# Designing a nanobody against a GNAT superfamily N-acetyltransferase

The target is a GNAT superfamily N-acetyltransferase from Deinococcales: MTLLRRASPSDAGLIADLIRRAWAGTVAPESGGHRMTAAKILSRMQRGGGGLILEVAGEPAGSLHWSALEDDPQVWEVMGVGVLPAYRGRDLSARLLGAVEEAARAAGVRELRLAVRRDSTTARLVALYERGGYGLAPQLSYSHANPLTEPPVVLHKPLSQQVKL

The starting nanobody, numbered sequentially along its chain: QVQLQESGGGLVQAGGSLRLSCAASGRTSSLDAMGWFRQAPGKEREFVAAIKLRDGSTNYADSVKGRFTISRDNAKNTVYLQMNSLKPEDTAVYYCAAAYSASVNEDDIYWGQGTQVTVSS

Co-folded model of the target and the binder:
């Protein structure tokens, strides 16, 4: 049985651990994801943000987190999308992304954004997110980008509001 | 992975010059860029300058353009920041920074310990 739940502040350590474990052996060792900390996750979640944890048979299997954009709180930047290796191949990343989209719509958010690294995996990752309804947004910047390197590839998903009657 | 050690900070009069050095050790052969940030008391850390290690291209914050020059010595795994025409507003802790080619965001930056630069009027 899979369960998606909203993270609380006390889950920041769990999310950091899930990121480190999901990145292990699959993401370039230089990525900051291998060094993720509870403090970084908590700081992001507390900036108008949140987190989601996906559990399989009661065991944490994946997560993501987000922050609201400082100058536009109806825009969320989604980060740390990851599923542990043992649970891959079951479309669980798509379930996480669908759940944050539902949470965003319920919160009146008008846009989701995310960033993809520039390396040999870029095209594959872009295609993955495009299947989820994200589109390339070269005019947008990623608020956590660093100026030492080429800016990441930004994708976004505008959210249409559904009026429930 | 990479370790960074700054040197060359100190006290200097306004209008003077100072050169900072940053030596990289550990895993250095796949570094993509190195650079400098600074943090004045009560302010957020801000970008100063960067250099791409493969082609030498540089980038500077507007506040330092024409006064500061970043350069590299790849044989020594060292970058330098030549700071000329120093102003009291340049007073800050200067941090060396490095990133590998797979970097996406600020979490991917490796930081030095920092070196103090104080510019007296």
């Amino acid at each position: 049985m899979t369960l998606l739940r909203r993270a609380s502040p006390s889950d920041a350590g769990l999310i950091a651990d899930l990121i480190r474990r999901a990145w292990a052996g699959t993401v370039a060792p230089e990525s900051g994801g291998h060094r993720m900390t509870a403090a970084k996750i908590l700081s992001r979640m507390q900036r108008g943000g949140g987190g989601l944890i996906l559990e399989v048979a009661g065991e944490p299997a994946g997560s993501l987190h987000w922050s609201a954009l400082e100058d536009d709180p109806q825009v969320w930047e989604v980060m740390g999308v990851g599923v542990l290796p043992a649970y891959r191949g079951r479309d669980l990343s798509a379930r996480l992304l669908g759940a944050v989209e539902e949470a965003a719509r319920a919160a009146g958010v008008r846009e989701l954004r995310l960033a993809v690294r520039r390396d040999s995996t870029t095209a594959r990752l872009v295609a993955l997110y495009e299947r989820g309804g994200y589109g390339l947004a070269p005019q947008l910047s990623y608020s956590h980008a660093n100026p030492l390197t080429e800016p990441p590839v930004v994708l976004h998903k505008p959210l249409s509001q559904q009026v429930k009657l | 992975q990479v370790q960074l050690q700054e040197s060359g900070g100190g006290l200097v009069q306004a209008g003077g010059s100072l050169r900072l050095s940053c030596a990289a050790s550990g895993r250095t052969s796949s570094l993509d860029a190195m650079g400098w940030f600074r943090q004045a008391p009560g302010k957020e850390r801000e970008f100063v300058a960067a250099i791409k290690l493969r082609d030498g291209s540089t980038n500077y914050a507007d506040s330092v353009k024409g006064r500061f020059t970043i350069s590299r010595d790849n044989a020594k795994n060292t970058v330098y920041l030549q700071m000329n025409s120093l102003k009291p507003e340049d007073t800050a802790v200067y941090y060396c920074a490095a990133a590998y080619s797979a970097s996406v965001n600020e979490d991917d930056i490796y930081w030095g310990q920092g070196t103090q630069v104080t510019v007296s009027s």

All structures and binding effects described here are computed predictions, not measurements.

## Step 1: V104Y

The binder's V104, in CDR3, rests against target R117 and P152. Would V104Y strengthen the predicted grip?

Yes, modelled binding strengthens, and the mutation is kept. Tyrosine also reaches target A115 and Y142, and its backbone hydrogen-bonds to that of N146. The larger ring probably fills space that valine leaves empty.

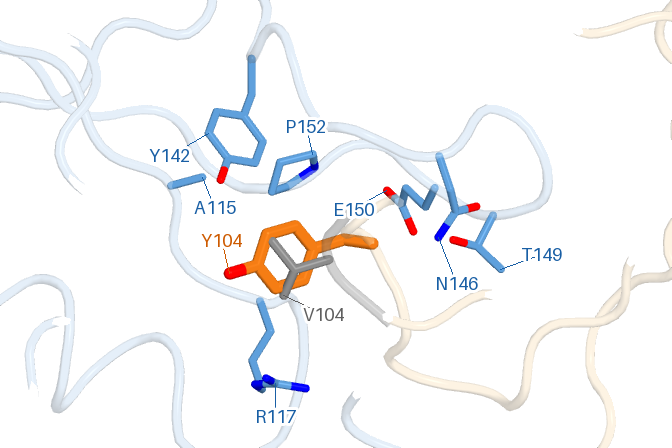
V104Y, with the old side chain gray, the new one orange, and target residues including A115, R117, Y142 and P152 blue. Here and below, any dashes link polar atoms that lie close in one sampled model; the text goes by what most predictions agree on, which may be fewer bonds.

## Step 2: S103G, I109H and Y110H

In CDR3, S103 makes a backbone hydrogen bond to target T149, I109 touches target N146 and L148, and Y110 lies against target R35. Does a variant with S103G, I109H and Y110H retain less predicted affinity than the best design so far?

Yes, far less, and it is dropped. No reliable bound structure emerges. Lost packing or a floppier loop could be responsible, but no single mutation can be blamed.

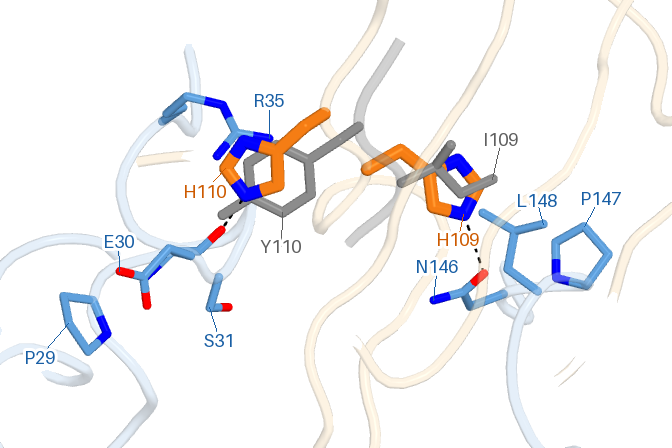
I109H and Y110H beside target R35, N146 and L148.

## Step 3: E106D

E106 in CDR3 packs against target H144 and hydrogen-bonds to it through both backbone and side chain. Is predicted binding diminished by E106D?

Yes, it is diminished, so E106 stays. Aspartate keeps the packing and backbone bond but loses the side-chain bond, probably because it is too short.

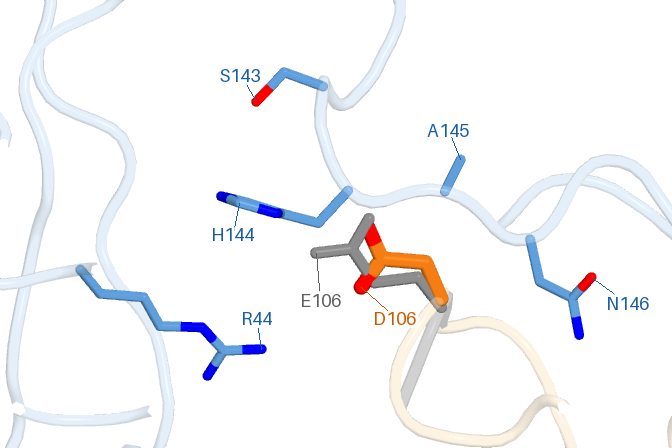
E106D beside target R44 and H144.

## Step 4: Y100N

Y100 in CDR3 leans on target E30. Does Y100N strengthen the binder's modelled hold?

No, predicted binding gets far weaker, and Y100 stays. The variant cannot be placed reliably on the target. A large side chain may help support the loop here, though the E30 contact alone hardly explains such a loss.

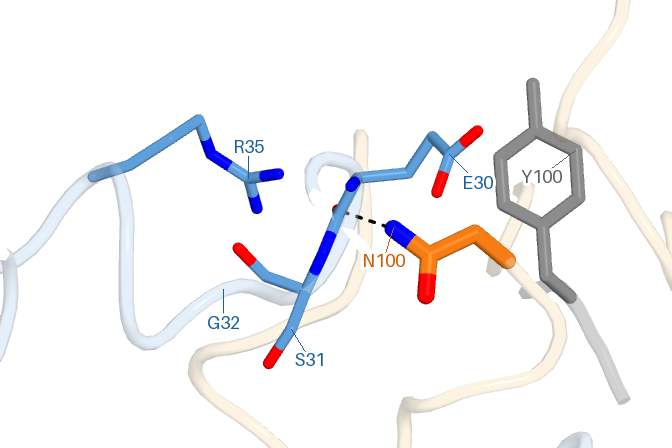
Y100N beside target E30, S31 and G32.

## Step 5: G35T

The binder's G35, in CDR1, just grazes target L148. With G35T, is the binder expected to hold on as well as before?

No, it is predicted to hold far less well, with no dependable bound arrangement, so glycine stays. An added side chain plausibly crowds the space that receives target L148.

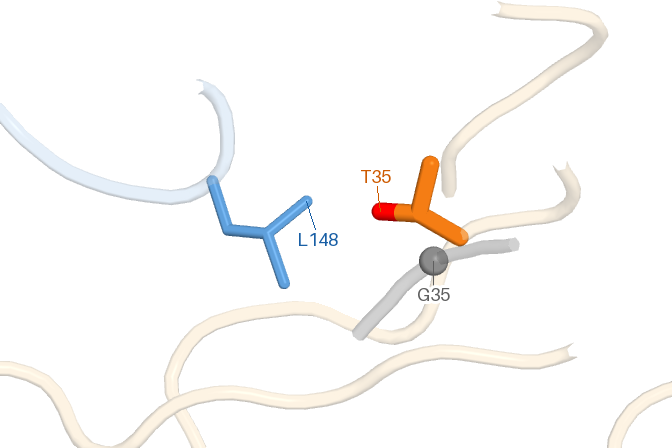
G35T beside target L148.

## Step 6: A33N

A33, also in CDR1, sits against target L148. Does A33N leave predicted affinity intact?

No, it drops, and the mutation is discarded. Asparagine still touches target L148, hydrogen-bonds to its backbone and reaches T149. These added contacts do not explain the decline.

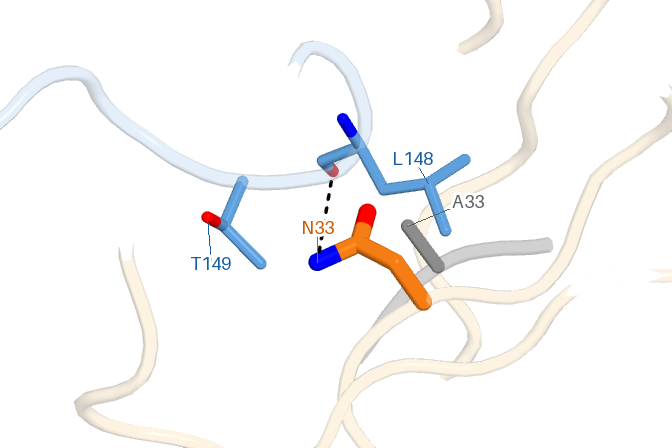
A33N beside target L148 and T149.

## Step 7: N105D

N105 in CDR3 makes a backbone hydrogen bond to target N146. Would N105D tighten the computed grip?

Yes, predicted binding strengthens, and D105 is carried forward. In place of that bond, it forms a salt bridge with target R44 and both touches and hydrogen-bonds to Y142. The side chain hardly changes size, so the new negative charge facing arginine is the likely benefit.

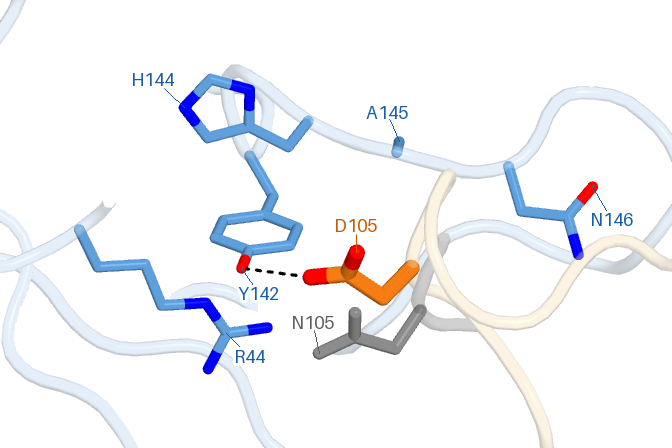
N105D beside target R44, Y142 and N146.

## Step 8: Y100H, D105T and Y110D

In CDR3, Y100 touches target E30, D105 engages target R44 and Y142, and Y110 lies along target R35 and hydrogen-bonds to it. Does combining Y100H, D105T and Y110D leave less predicted affinity?

Yes, far less, and the variant is set aside without a trustworthy model of the complex. Threonine cannot form the salt bridge to target R44, which may contribute, but this step cannot separate the mutations.

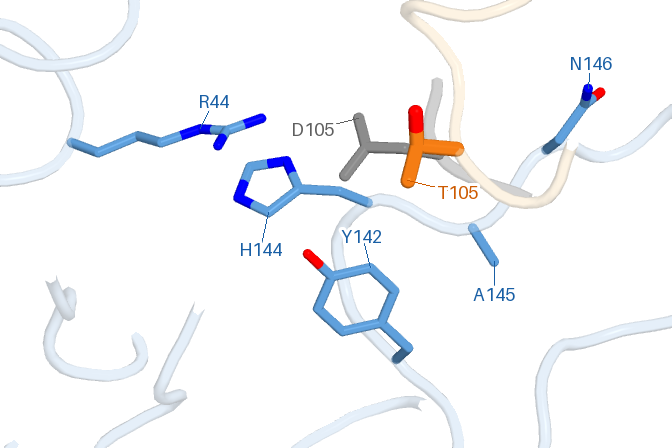
D105T beside target R44 and Y142.

## Step 9: Y104H

The binder's Y104 nestles among target A115, R117, Y142 and P152. Is modelled binding diminished in the Y104H variant?

Yes, it is, and tyrosine stays. Histidine keeps target R117, P152 and the backbone bond to N146, but loses A115 and Y142. Its smaller, more polar ring seems to fill the site less well.

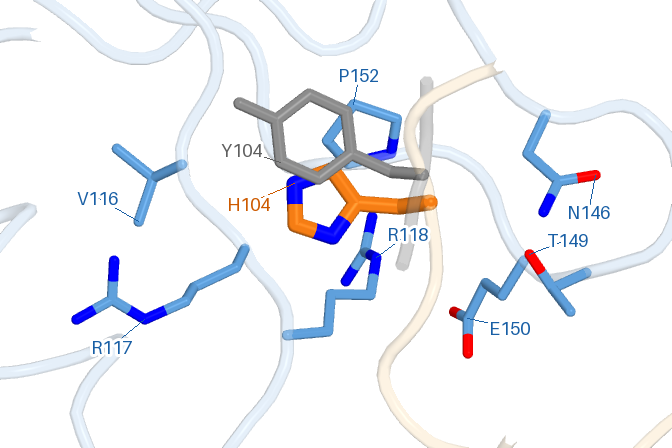
Y104H beside target R117, N146 and P152.

## Step 10: Y110D

The binder's Y110 packs against target R35 and hydrogen-bonds to it. Does Y110D strengthen the predicted hold?

No, it stays roughly where it was, and Y110 is retained. Aspartate forms a salt bridge with target R35, perhaps offsetting the loss of tyrosine's contacts and of binder D107's backbone bond to that arginine. Y110D alone therefore does not account for step 8.

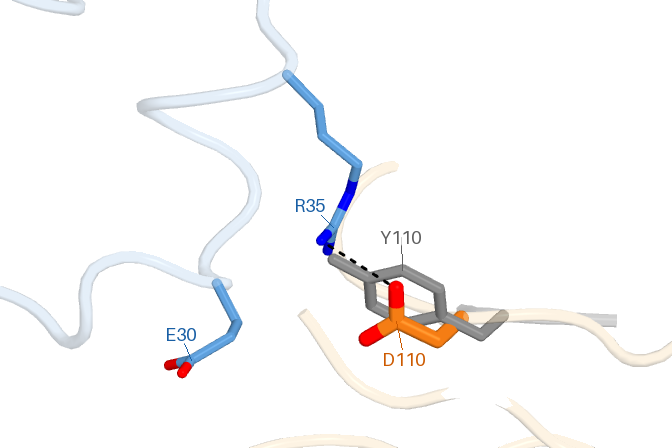
Y110D beside target E30 and R35.

## Step 11: Y104G

The ring of binder Y104 contacts target A115, R117, Y142 and P152. Does the Y104G variant still hold on as well in the model?

No, it is predicted to hold less well and is dropped. The backbone bond to target N146 survives, but the ring's packing is gone. New polar contacts elsewhere in CDR3 apparently fail to compensate.

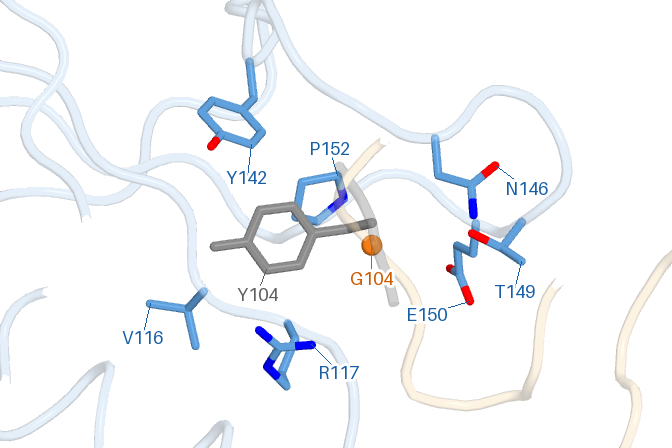
Y104G beside target R117, Y142 and P152.

## Step 12: Y104F

Binder Y104 carries a hydroxyl on the ring that fills this same site. Does removing it with Y104F leave computed affinity intact?

Yes, it is essentially intact, though the best design so far keeps tyrosine. Phenylalanine reproduces the same contacts, suggesting that the ring matters more than the hydroxyl.

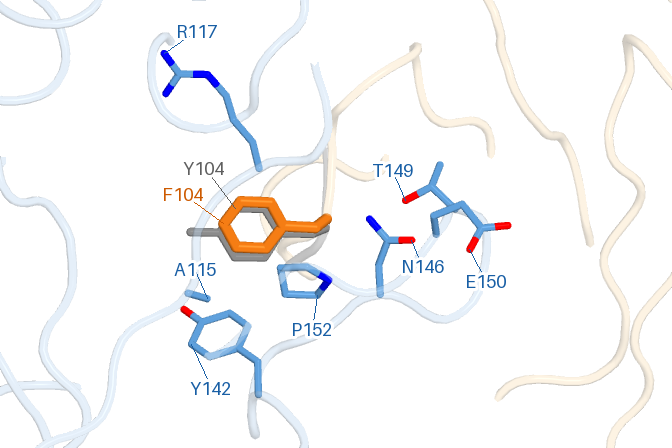
Y104F beside target A115, R117, Y142 and P152.

## Step 13: D108I

D108 in CDR3 touches target G32 and makes a backbone hydrogen bond to target R35. Would D108I strengthen the modelled grip?

No, the predicted grip weakens greatly, and D108 stays. No binding mode is found with confidence. A branched, oily side chain probably suits this polar stretch poorly, or distorts the binder's loop.

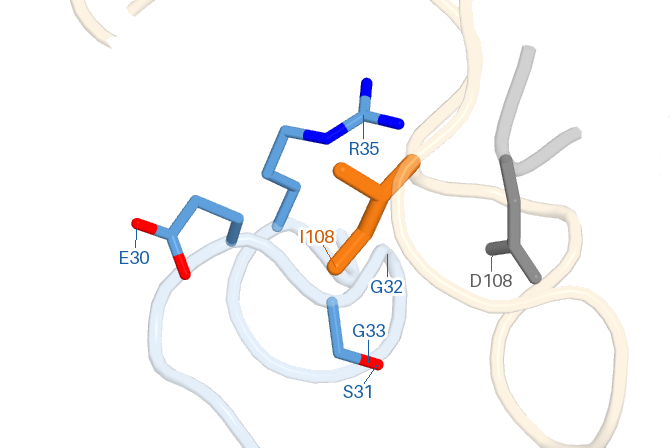
D108I, laid onto the earlier design's pose, beside target G32, G33 and R35.

## Step 14: A97I

A97, at the base of CDR3, only brushes target L148. Does the A97I variant retain less predicted affinity?

No, it retains about the same, and A97 remains. Isoleucine packs against target L148, but binder F37 and I109 lose their contact with it. The extra bulk seems merely to exchange contacts.

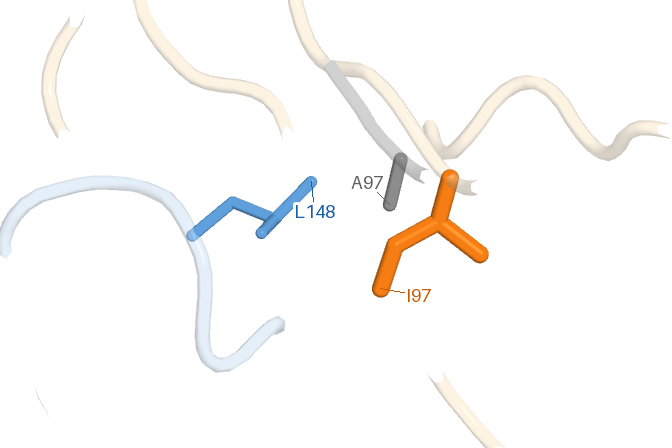
A97I beside target L148.

## Step 15: A33H, A98Y and S101K

A33 in CDR1 rests on target L148. In CDR3, A98 scarcely reaches that leucine and S101 has no lasting target contact. Is predicted binding diminished by A33H, A98Y and S101K together?

No, it is enhanced, and all three are kept. H33 touches target L148 and T149 and hydrogen-bonds to the L148 backbone, while Y98 and K101 only skim target L148 and S31, respectively. Binder Y104 gains a hydrogen bond to the backbone of target A115. Histidine is tempting to credit, but asparagine makes the same contacts in step 6 and fares worse, so the source of the gain is unresolved.

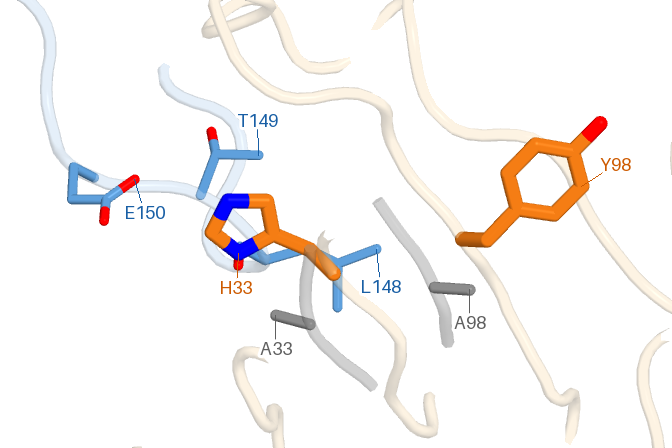
A33H and A98Y beside target L148, T149 and E150.

## Step 16: A50S, Y100R and K101Y

A50 in CDR2 contacts target L148. In CDR3, Y100 now rests on target S31, which K101 grazes. Do A50S, Y100R and K101Y strengthen the computed hold?

No, it stays about level, and none is adopted. S50 adds a hydrogen bond to the backbone of target L148, R100 meets target G32, and Y101 touches target E30, S31 and D119. Any gains may be cancelled as binder D32 nears the like-charged target E150 and binder I109 loses contact with L148.

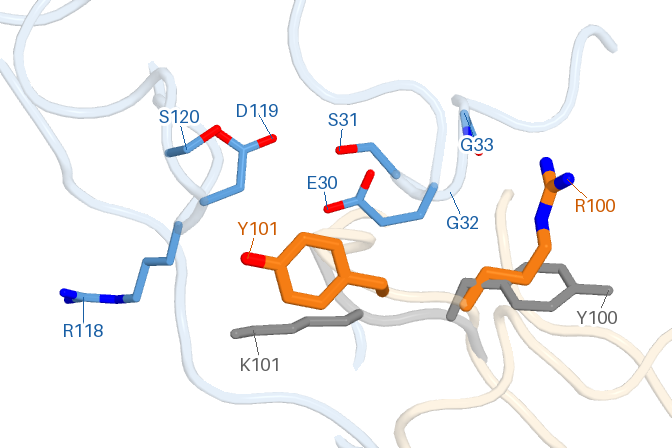
K101Y and Y100R beside target E30, S31, G32 and D119.

## Step 17: H33A, Y104L and D105N

Binder H33 engages target L148 and T149, Y104 fills its site and bonds to target A115, and D105 pairs with target R44. With H33A, Y104L and D105N, is the binder expected to hold on as well as before?

No, predicted binding is far weaker, and the variant is dropped. A33 keeps only its packing against target L148. L104 touches tyrosine's neighbors but lacks the bond to target A115, and N105 keeps target Y142 but loses the salt bridge. Step 7 suggests that the lost charge matters, although its share is unknown.

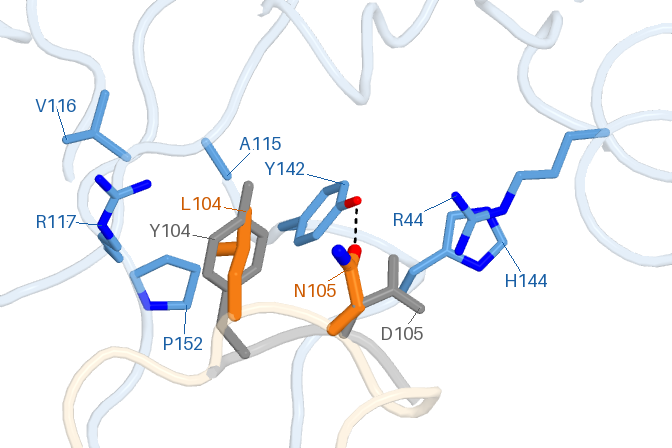
Y104L and D105N beside target R44, A115, R117 and Y142.

## What the target wants from a binder

The best design overall comes from step 15. It carries A33H, A98Y, S101K, V104Y and N105D, has a confidently modelled interface, and is predicted to bind far better than the start.

Its sequence is: QVQLQESGGGLVQAGGSLRLSCAASGRTSSLDHMGWFRQAPGKEREFVAAIKLRDGSTNYADSVKGRFTISRDNAKNTVYLQMNSLKPEDTAVYYCAYAYKASYDEDDIYWGQGTQVTVSS

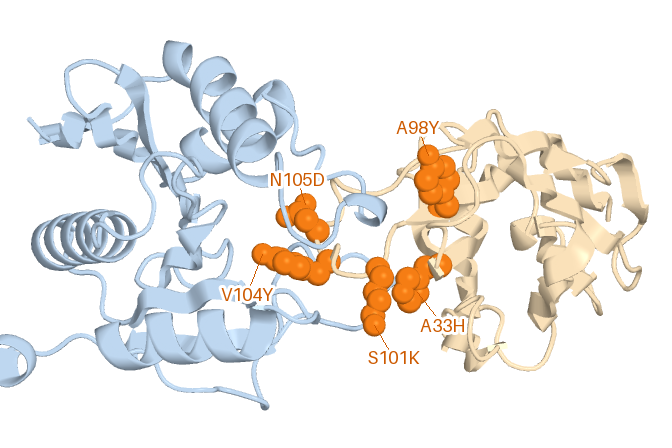
The final complex, with the target pale blue, the binder pale orange and side chains that differ from the start as orange spheres.

The predictions favor an interface carried mainly by CDR3. They prefer a large aromatic, tyrosine or phenylalanine, at binder position 104, among target A115, R117, Y142 and P152. An acidic run follows: aspartate at 105 for target R44, glutamate at 106 to reach target H144, and aspartate at 108 beside target H34 and R35. Binder D107 also makes contacts but is untested. Position 110 accepts tyrosine or aspartate opposite target R35.

Target P147 and L148 lie in a cradle formed by binder H33, F37, F47, A50, A99 and I109. Here the predictions favor keeping binder G35, and they support H33, Y98 and K101 only as a set.

They disfavor histidine or glycine at binder position 104, a neutral amide at 105, a shorter acid at 106, isoleucine at 108, threonine at 35, and asparagine at 33 or 100. Extra contacts alone do not reliably improve predicted binding.